Refining a Minibinder Against a Gamma-Glutamylcyclotransferase-Like Protein

The target was a gamma-glutamylcyclotransferase-like protein from Ptychodera flava. Its binding site lay among the helices and loops of the C-terminal part of the sequence used.

Target sequence: MSSTLFFGYSTTLLDERVFEIVPTAKFRTIAKLQNHKLVFNDAANYESPWHGATANIVPCDGEEVWGVVYETEQPNIGVLEKHLVGERGIYVAHGVMVTTPKGKMLTCTCLKLRDPLPLEGVPSPQYLSVLIAGAVQKNLPKDYIAKLKSSKHNSYDGKIGISEKILLASI

The starting design was a three-helix minibinder of 68 residues: MSDEEEAQLGLIRLLAKAWGVELSEKTIEELKEIVRKKVASEDEEEKKKYSQEIIKIMYELREVAEKQ

All structures and binding changes described here were computed by a predictive model rather than measured.

At the outset, the binder's first helix laid Leu11, Leu14 and Leu15 against a patch that included target Ile160, Leu167 and Ile171. Binder Gln8, Lys38 and Ser51 hydrogen-bonded to the backbone at the end of the target chain. Each variant was made from, and compared with, the best sequence so far, called the working design. Throughout, residues numbered above 100 belong to the target and the rest to the binder.

L11S/L15N/E44R/I55D made predicted binding far weaker. Leu11, Leu15 and Ile55 had all rested against target Ile171, whereas Glu44 had only grazed Val136. The variant could not be placed reliably on the target. Turning a hydrophobic cluster polar was a plausible cause, although no single replacement could be blamed.

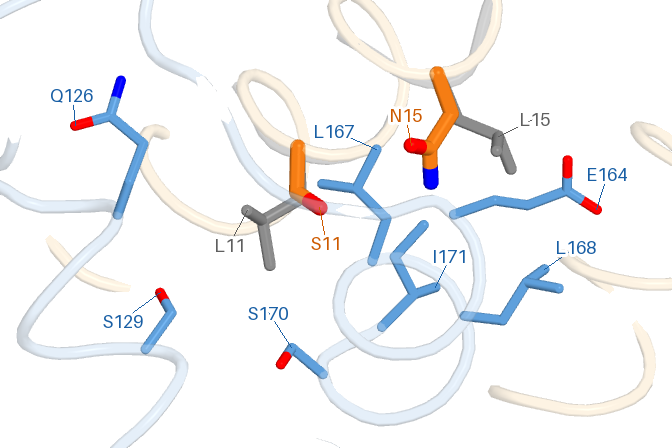
L11S and L15N laid onto the earlier pose near target Gln126, Leu167 and Ile171, with old side chains gray, new ones orange and target residues blue. In every panel, a dashed line is a polar contact in that particular model; the text goes by what most predictions agree on, which may be fewer bonds.

With D3W/E6A/Q8R/R62G swapped in, the design ended up a much weaker binder in the prediction. Asp3 had been hydrogen-bonded to target His153 and Gln8 to Ser170, while Arg62, on the third helix, had formed a salt bridge with Glu164. Glycine cannot supply that charge, but without a dependable pose the individual effects remained unknown.

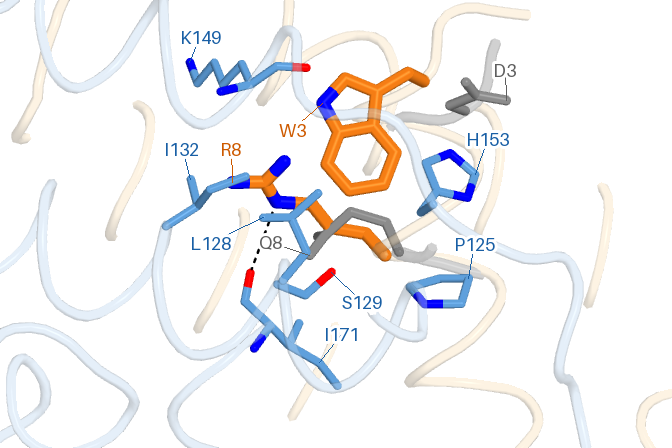
D3W and Q8R with target Ser129, Lys149, His153 and Ile171.

Once Q8F was in the sequence, predicted affinity was far lower. Phenylalanine still lay against target Ile171 but could not reproduce glutamine's hydrogen bond to the Ser170 backbone. Further along the first helix, Ile12 lost its contact with Ile171 and Leu14 its contact with Ile160, suggesting that the ring also disturbed the seating of the helix.

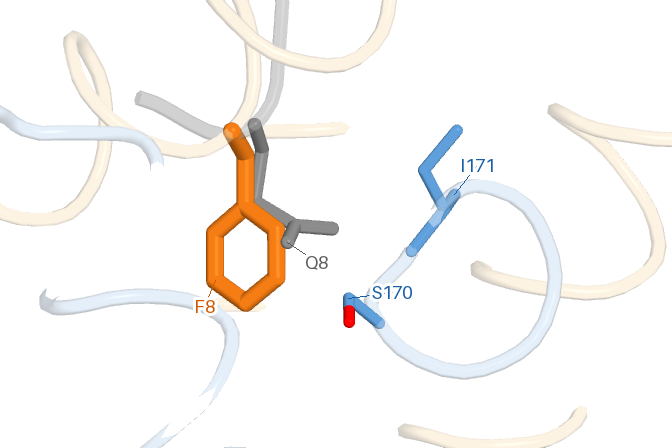
Q8F beside target Ser170 and Ile171.

The complex bearing E6K was predicted to be much looser than that of the working design. Glu6, in the first helix, had only brushed target His153, yet reversing its charge left no trustworthy binding mode. So slight a contact did not explain the result.

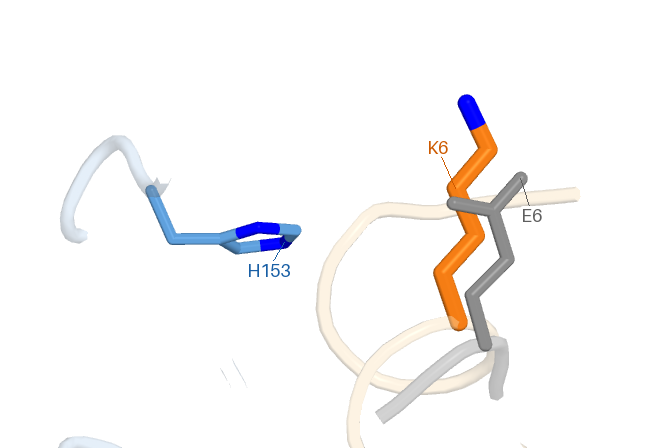
E6K beside target His153.

D3A underperformed the working design in predicted binding. Near the start of the first helix, Asp3 had leaned on target His153 and made a backbone hydrogen bond to it. Alanine scarcely reached the histidine, and a new contact between Leu14 and target Lys159 apparently did not compensate. The aspartate side chain may have helped hold its backbone in position.

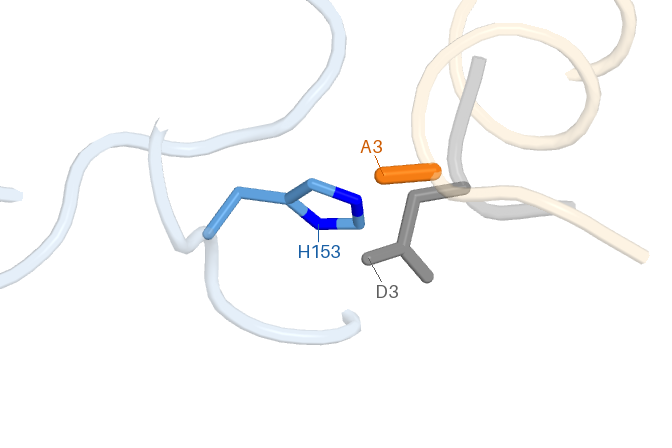
D3A beside target His153.

E6V/A7R/E44D/I55V seemed to hurt modelled binding severely. Glu6 and Glu44 had been marginal to the interface, but Ala7 had sat against target Pro125, and Ile55 against Leu168 and Ile171. No convincing complex emerged. A long, charged arginine may have fitted poorly where a methyl group had been, though this variant could not isolate that effect.

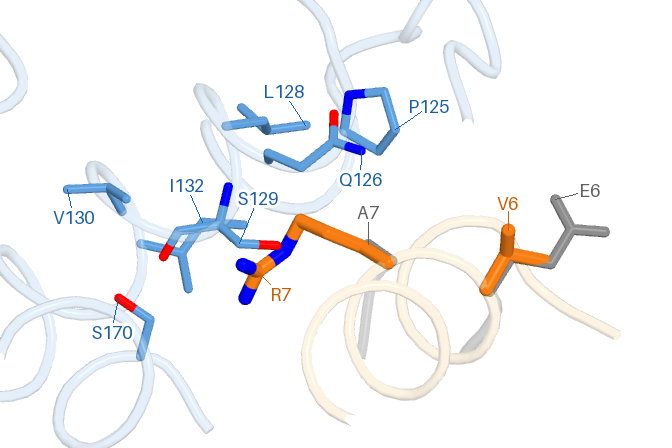
A7R and E6V laid onto the earlier pose near target Pro125, Gln126, Leu128 and Ser129.

K38L made computed binding far weaker. Lys38 had reached from the second helix to donate a hydrogen bond to the backbone of target Ile171. A leucine side chain has no donor, and the binder's placement became uncertain, suggesting that this design relied on the lysine to secure the end of the target chain.

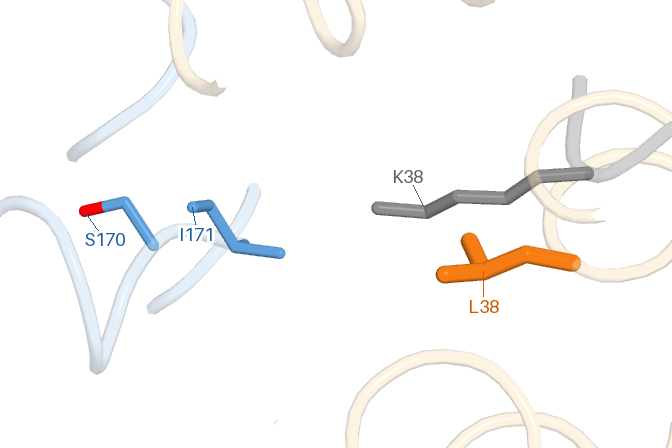
K38L near target Ser170 and Ile171.

Swapping in Q8L gave a binder expected to be weaker. Leucine preserved the packing against target Ile171 but gave up the hydrogen bond to Ser170, while Ala7 gained a backbone hydrogen bond to Ser129. The penalty was smaller than with phenylalanine, yet both results implied that hydrophobic contact could not stand in for the glutamine amide.

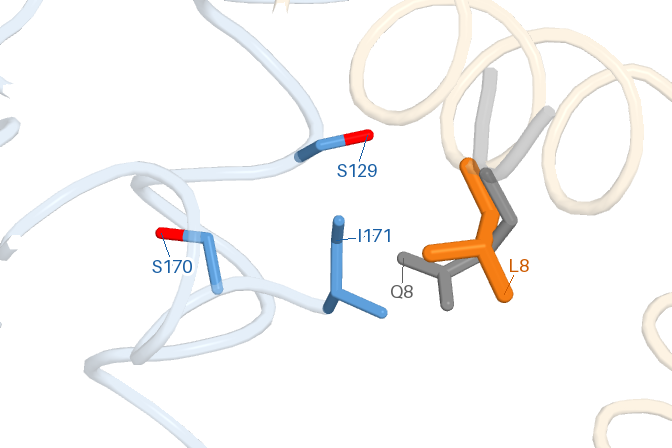
Q8L with target Ser129, Ser170 and Ile171.

With A7F in place, modelled affinity was far lower. The ring retained alanine's contact with target Pro125 and extended to Leu128 and His153. However, Asp3 lost its hold on His153, and Gln8 its hydrogen bond to Ser170. The larger residue appeared to gain its contacts at the expense of its neighbours.

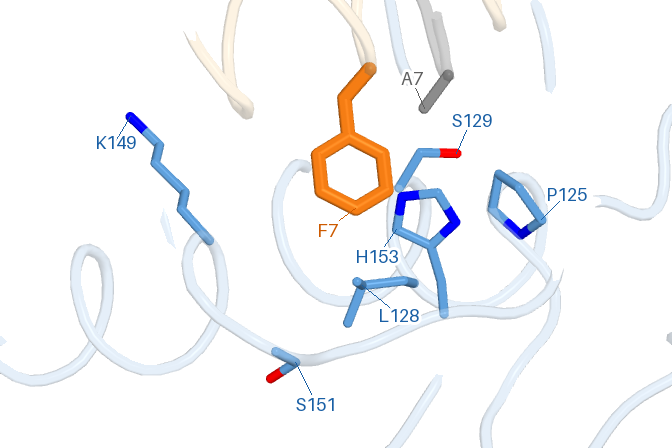
A7F among target Pro125, Leu128 and His153.

The modelled complex bearing L11I was likely much looser than that of the working design. In the middle of the first helix, isoleucine kept the contacts with target Gln126, Ser129 and Ile171 but exchanged Ser170 for Leu167, and Ser51 gained packing against Ile171. These changes hardly accounted for so large a loss. Isoleucine branches closer to the backbone than leucine, which may have suited the helix or its fit less well.

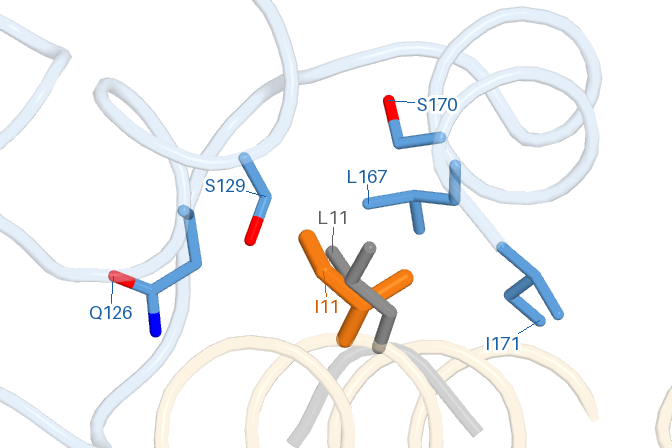
L11I among target Gln126, Ser129, Leu167, Ser170 and Ile171.

L14A outperformed the working design in predicted binding. Leu14 had touched target Ile160 and Leu167, whereas alanine touched Gln126 and Ile160. Along the same helix, Ala7 and Gly10 gained backbone hydrogen bonds to Ser129 and Gln126, respectively, and Lys17 met Gly158. The Asp3 hydrogen bond to His153 and the Ile12 contact with Ile171 were lost. Removing bulk probably let the helix settle more closely against the target. L14A was carried forward.

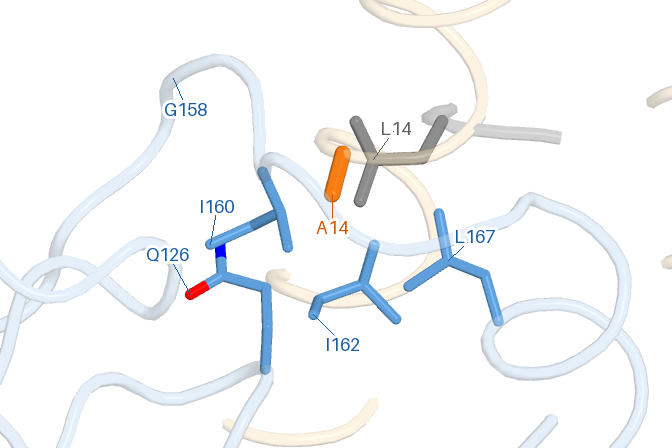
L14A with target Gln126, Gly158, Ile160 and Leu167.

A18Q appeared to help computed binding. Ala18, late in the first helix, had made no persistent contact, but the longer glutamine reached target Glu164. A neutral, polar side chain plausibly suited this charged edge, adding contact without repelling the carboxylate. The working design now carried L14A/A18Q.

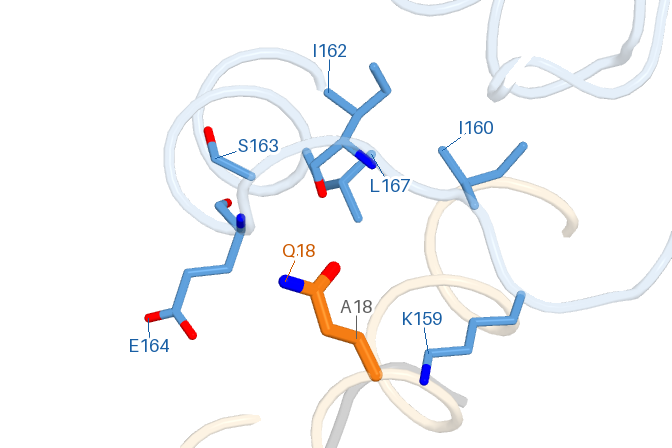
A18Q near target Lys159, Ile160 and Glu164.

E4V/Q8N/L15M/K38Y made predicted binding much weaker. Glu4 had formed a salt bridge with target Lys149, Gln8 had bonded to Ser170, and Leu15 had nestled against Glu164, Leu167 and Leu168. Lys38 by now only skimmed Ile171. The variant had no well-defined pose. The lost charge, the shortened amide and the altered packing could each have contributed.

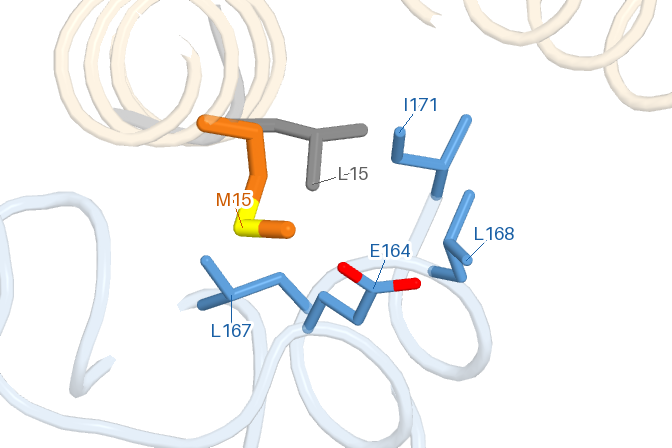
L15M laid onto the earlier pose near target Glu164, Leu167, Leu168 and Ile171.

With K38E swapped in, the binder ended up weaker in the prediction. Lysine's light touch on target Ile171 disappeared, and Gln8 lost both its hydrogen bond to Ser170 and its packing against Ile171. A negative charge was probably unwelcome near the backbone oxygens at the end of the target chain.

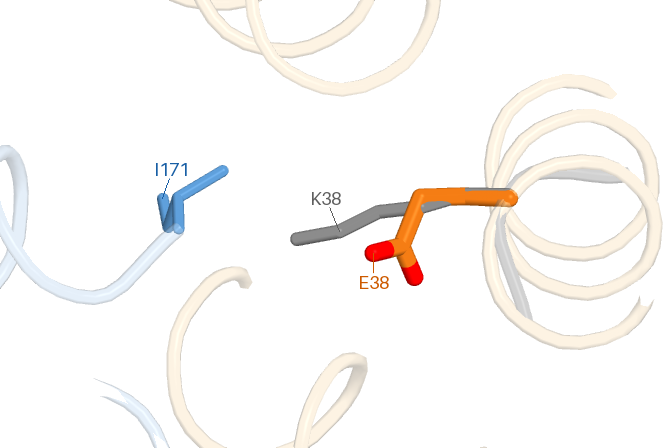
K38E near target Ile171.

Once E6H/K17L/Q18N/S51W was introduced, expected affinity was far lower. His6 stayed against target His153 without the hydrogen bond that Glu6 made in the working design. Leu17 kept only Gly158 from lysine's contacts along Asp157 to Lys159, and Asn18 no longer lay against Glu164. On the third helix, Trp51 still touched Ile171 but bonded to the backbone of Leu168 instead. Ile12 regained Ile171, while Leu15 lost Glu164 and Ile55 lost Leu168 and Ile171. The bulky tryptophan may have pushed that helix away, but its effect was not separable from the others.

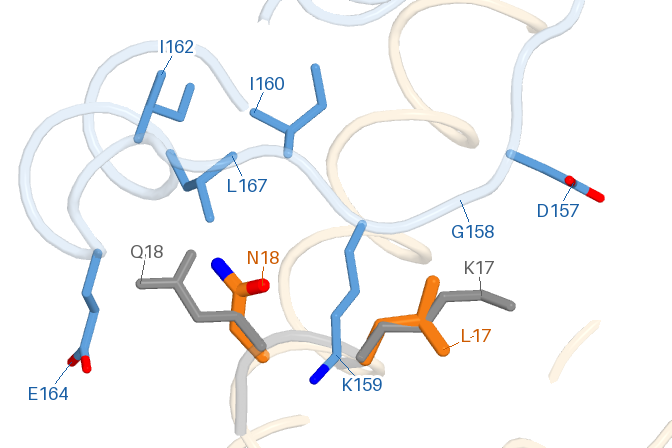
Q18N and K17L with target Asp157, Gly158, Lys159 and Glu164.

The complex bearing K38L, now on the L14A/A18Q background, was predicted to be looser than that of the working design. Leucine, like lysine, only grazed target Ile171, but Gln8 ceased to rest against that residue. The penalty was milder than in the starting design, perhaps because there was no steady lysine hydrogen bond to lose.

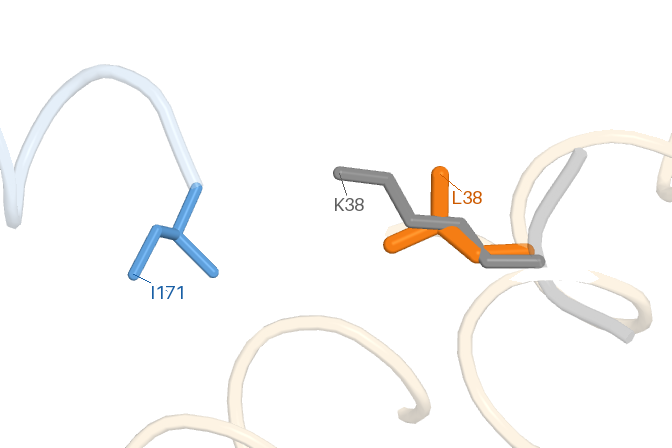
K38L beside target Ile171.

I55V roughly matched the working design in predicted binding and was not retained. Valine, one carbon smaller, preserved the contacts with target Leu168 and Ile171. This third-helix position apparently tolerated a modest trim, making I55V an unlikely sole cause of the earlier loss with E6V/A7R/E44D/I55V.

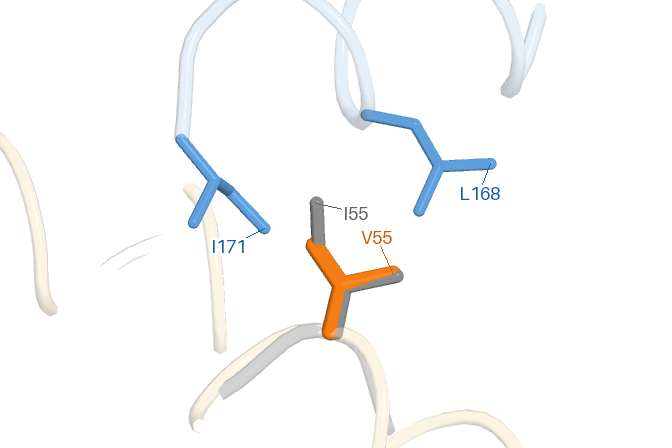
I55V with target Leu168 and Ile171.

R13H/K17L/W19F/E66L seemed to help modelled binding, and the set was kept. His13 gave up arginine's faint contact with target Asp157, and position 66 made no lasting contact before or after. Leu17 lay against Gln126 and Asp157, where lysine had followed Asp157 to Lys159. Phe19 stayed on Glu164 but lacked tryptophan's hydrogen bond to it and its contact with Leu168. The whole pose shifted: Glu4 moved from target Lys149 to Val136, Glu6 stopped leaning on His153, and both Asp3 and Glu6 formed salt bridges with Lys149. The gain may have come from this reseating, but no one replacement could be credited, and K17L had also appeared in a set that fared badly.

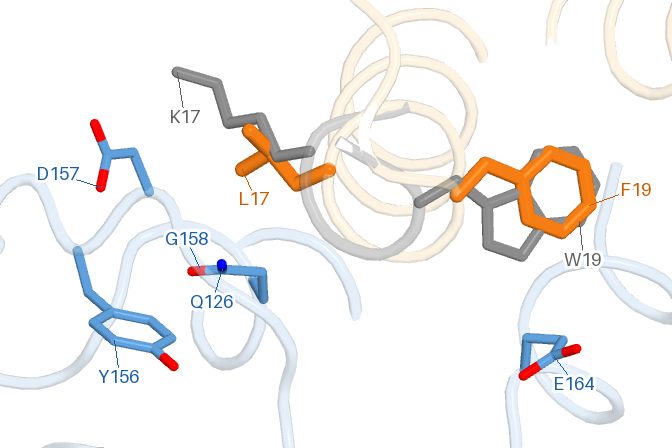
K17L and W19F near target Gln126, Asp157 and Glu164, with the old binder laid onto the new pose.

The best design overall therefore carried R13H/L14A/K17L/A18Q/W19F/E66L. It was predicted to bind far better than the starting design, and its interface was modelled with confidence.

Final sequence: MSDEEEAQLGLIHALALQFGVELSEKTIEELKEIVRKKVASEDEEEKKKYSQEIIKIMYELREVALKQ

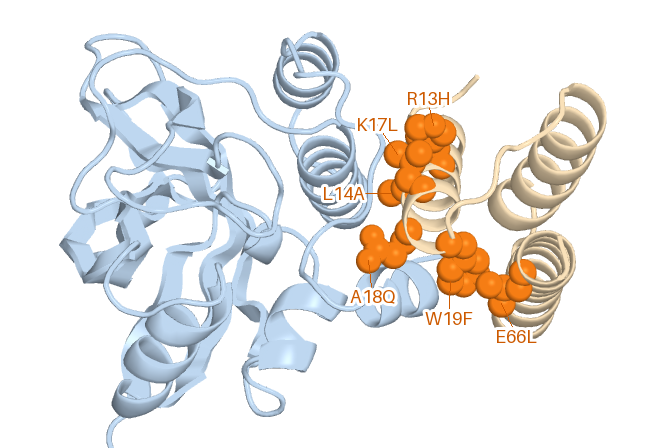
The whole final complex, with the target pale blue, the binder pale orange and side chains that differ from the start as orange spheres.

Taken together, the predictions favored a hydrophobic face against target Leu167, Leu168 and Ile171, supplied by binder Leu11, Ile12 and Leu15 and supported by Ile54, Ile55 and Tyr59. Position 11 preferred leucine to its isomer, whereas position 55 accepted isoleucine or valine. Around that face, the favored design offered hydrogen bonds from Gln8, Lys38 and Ser51 to the backbone of target Ser170 and Ile171, with single replacements supporting the glutamine and lysine. Positions 7 and 14 did best with a small alanine. Gln18, Phe19 and the positive Arg62 engaged target Glu164, while acidic residues at positions 3 and 6 complemented Lys149.

The predictions argued against bulk at position 7, hydrophobic replacements for Gln8 or Lys38, removal of the acid at position 3, and charge reversal at positions 6 or 38. On the less direct evidence of combined replacements, they also disfavored making the central hydrophobic face polar.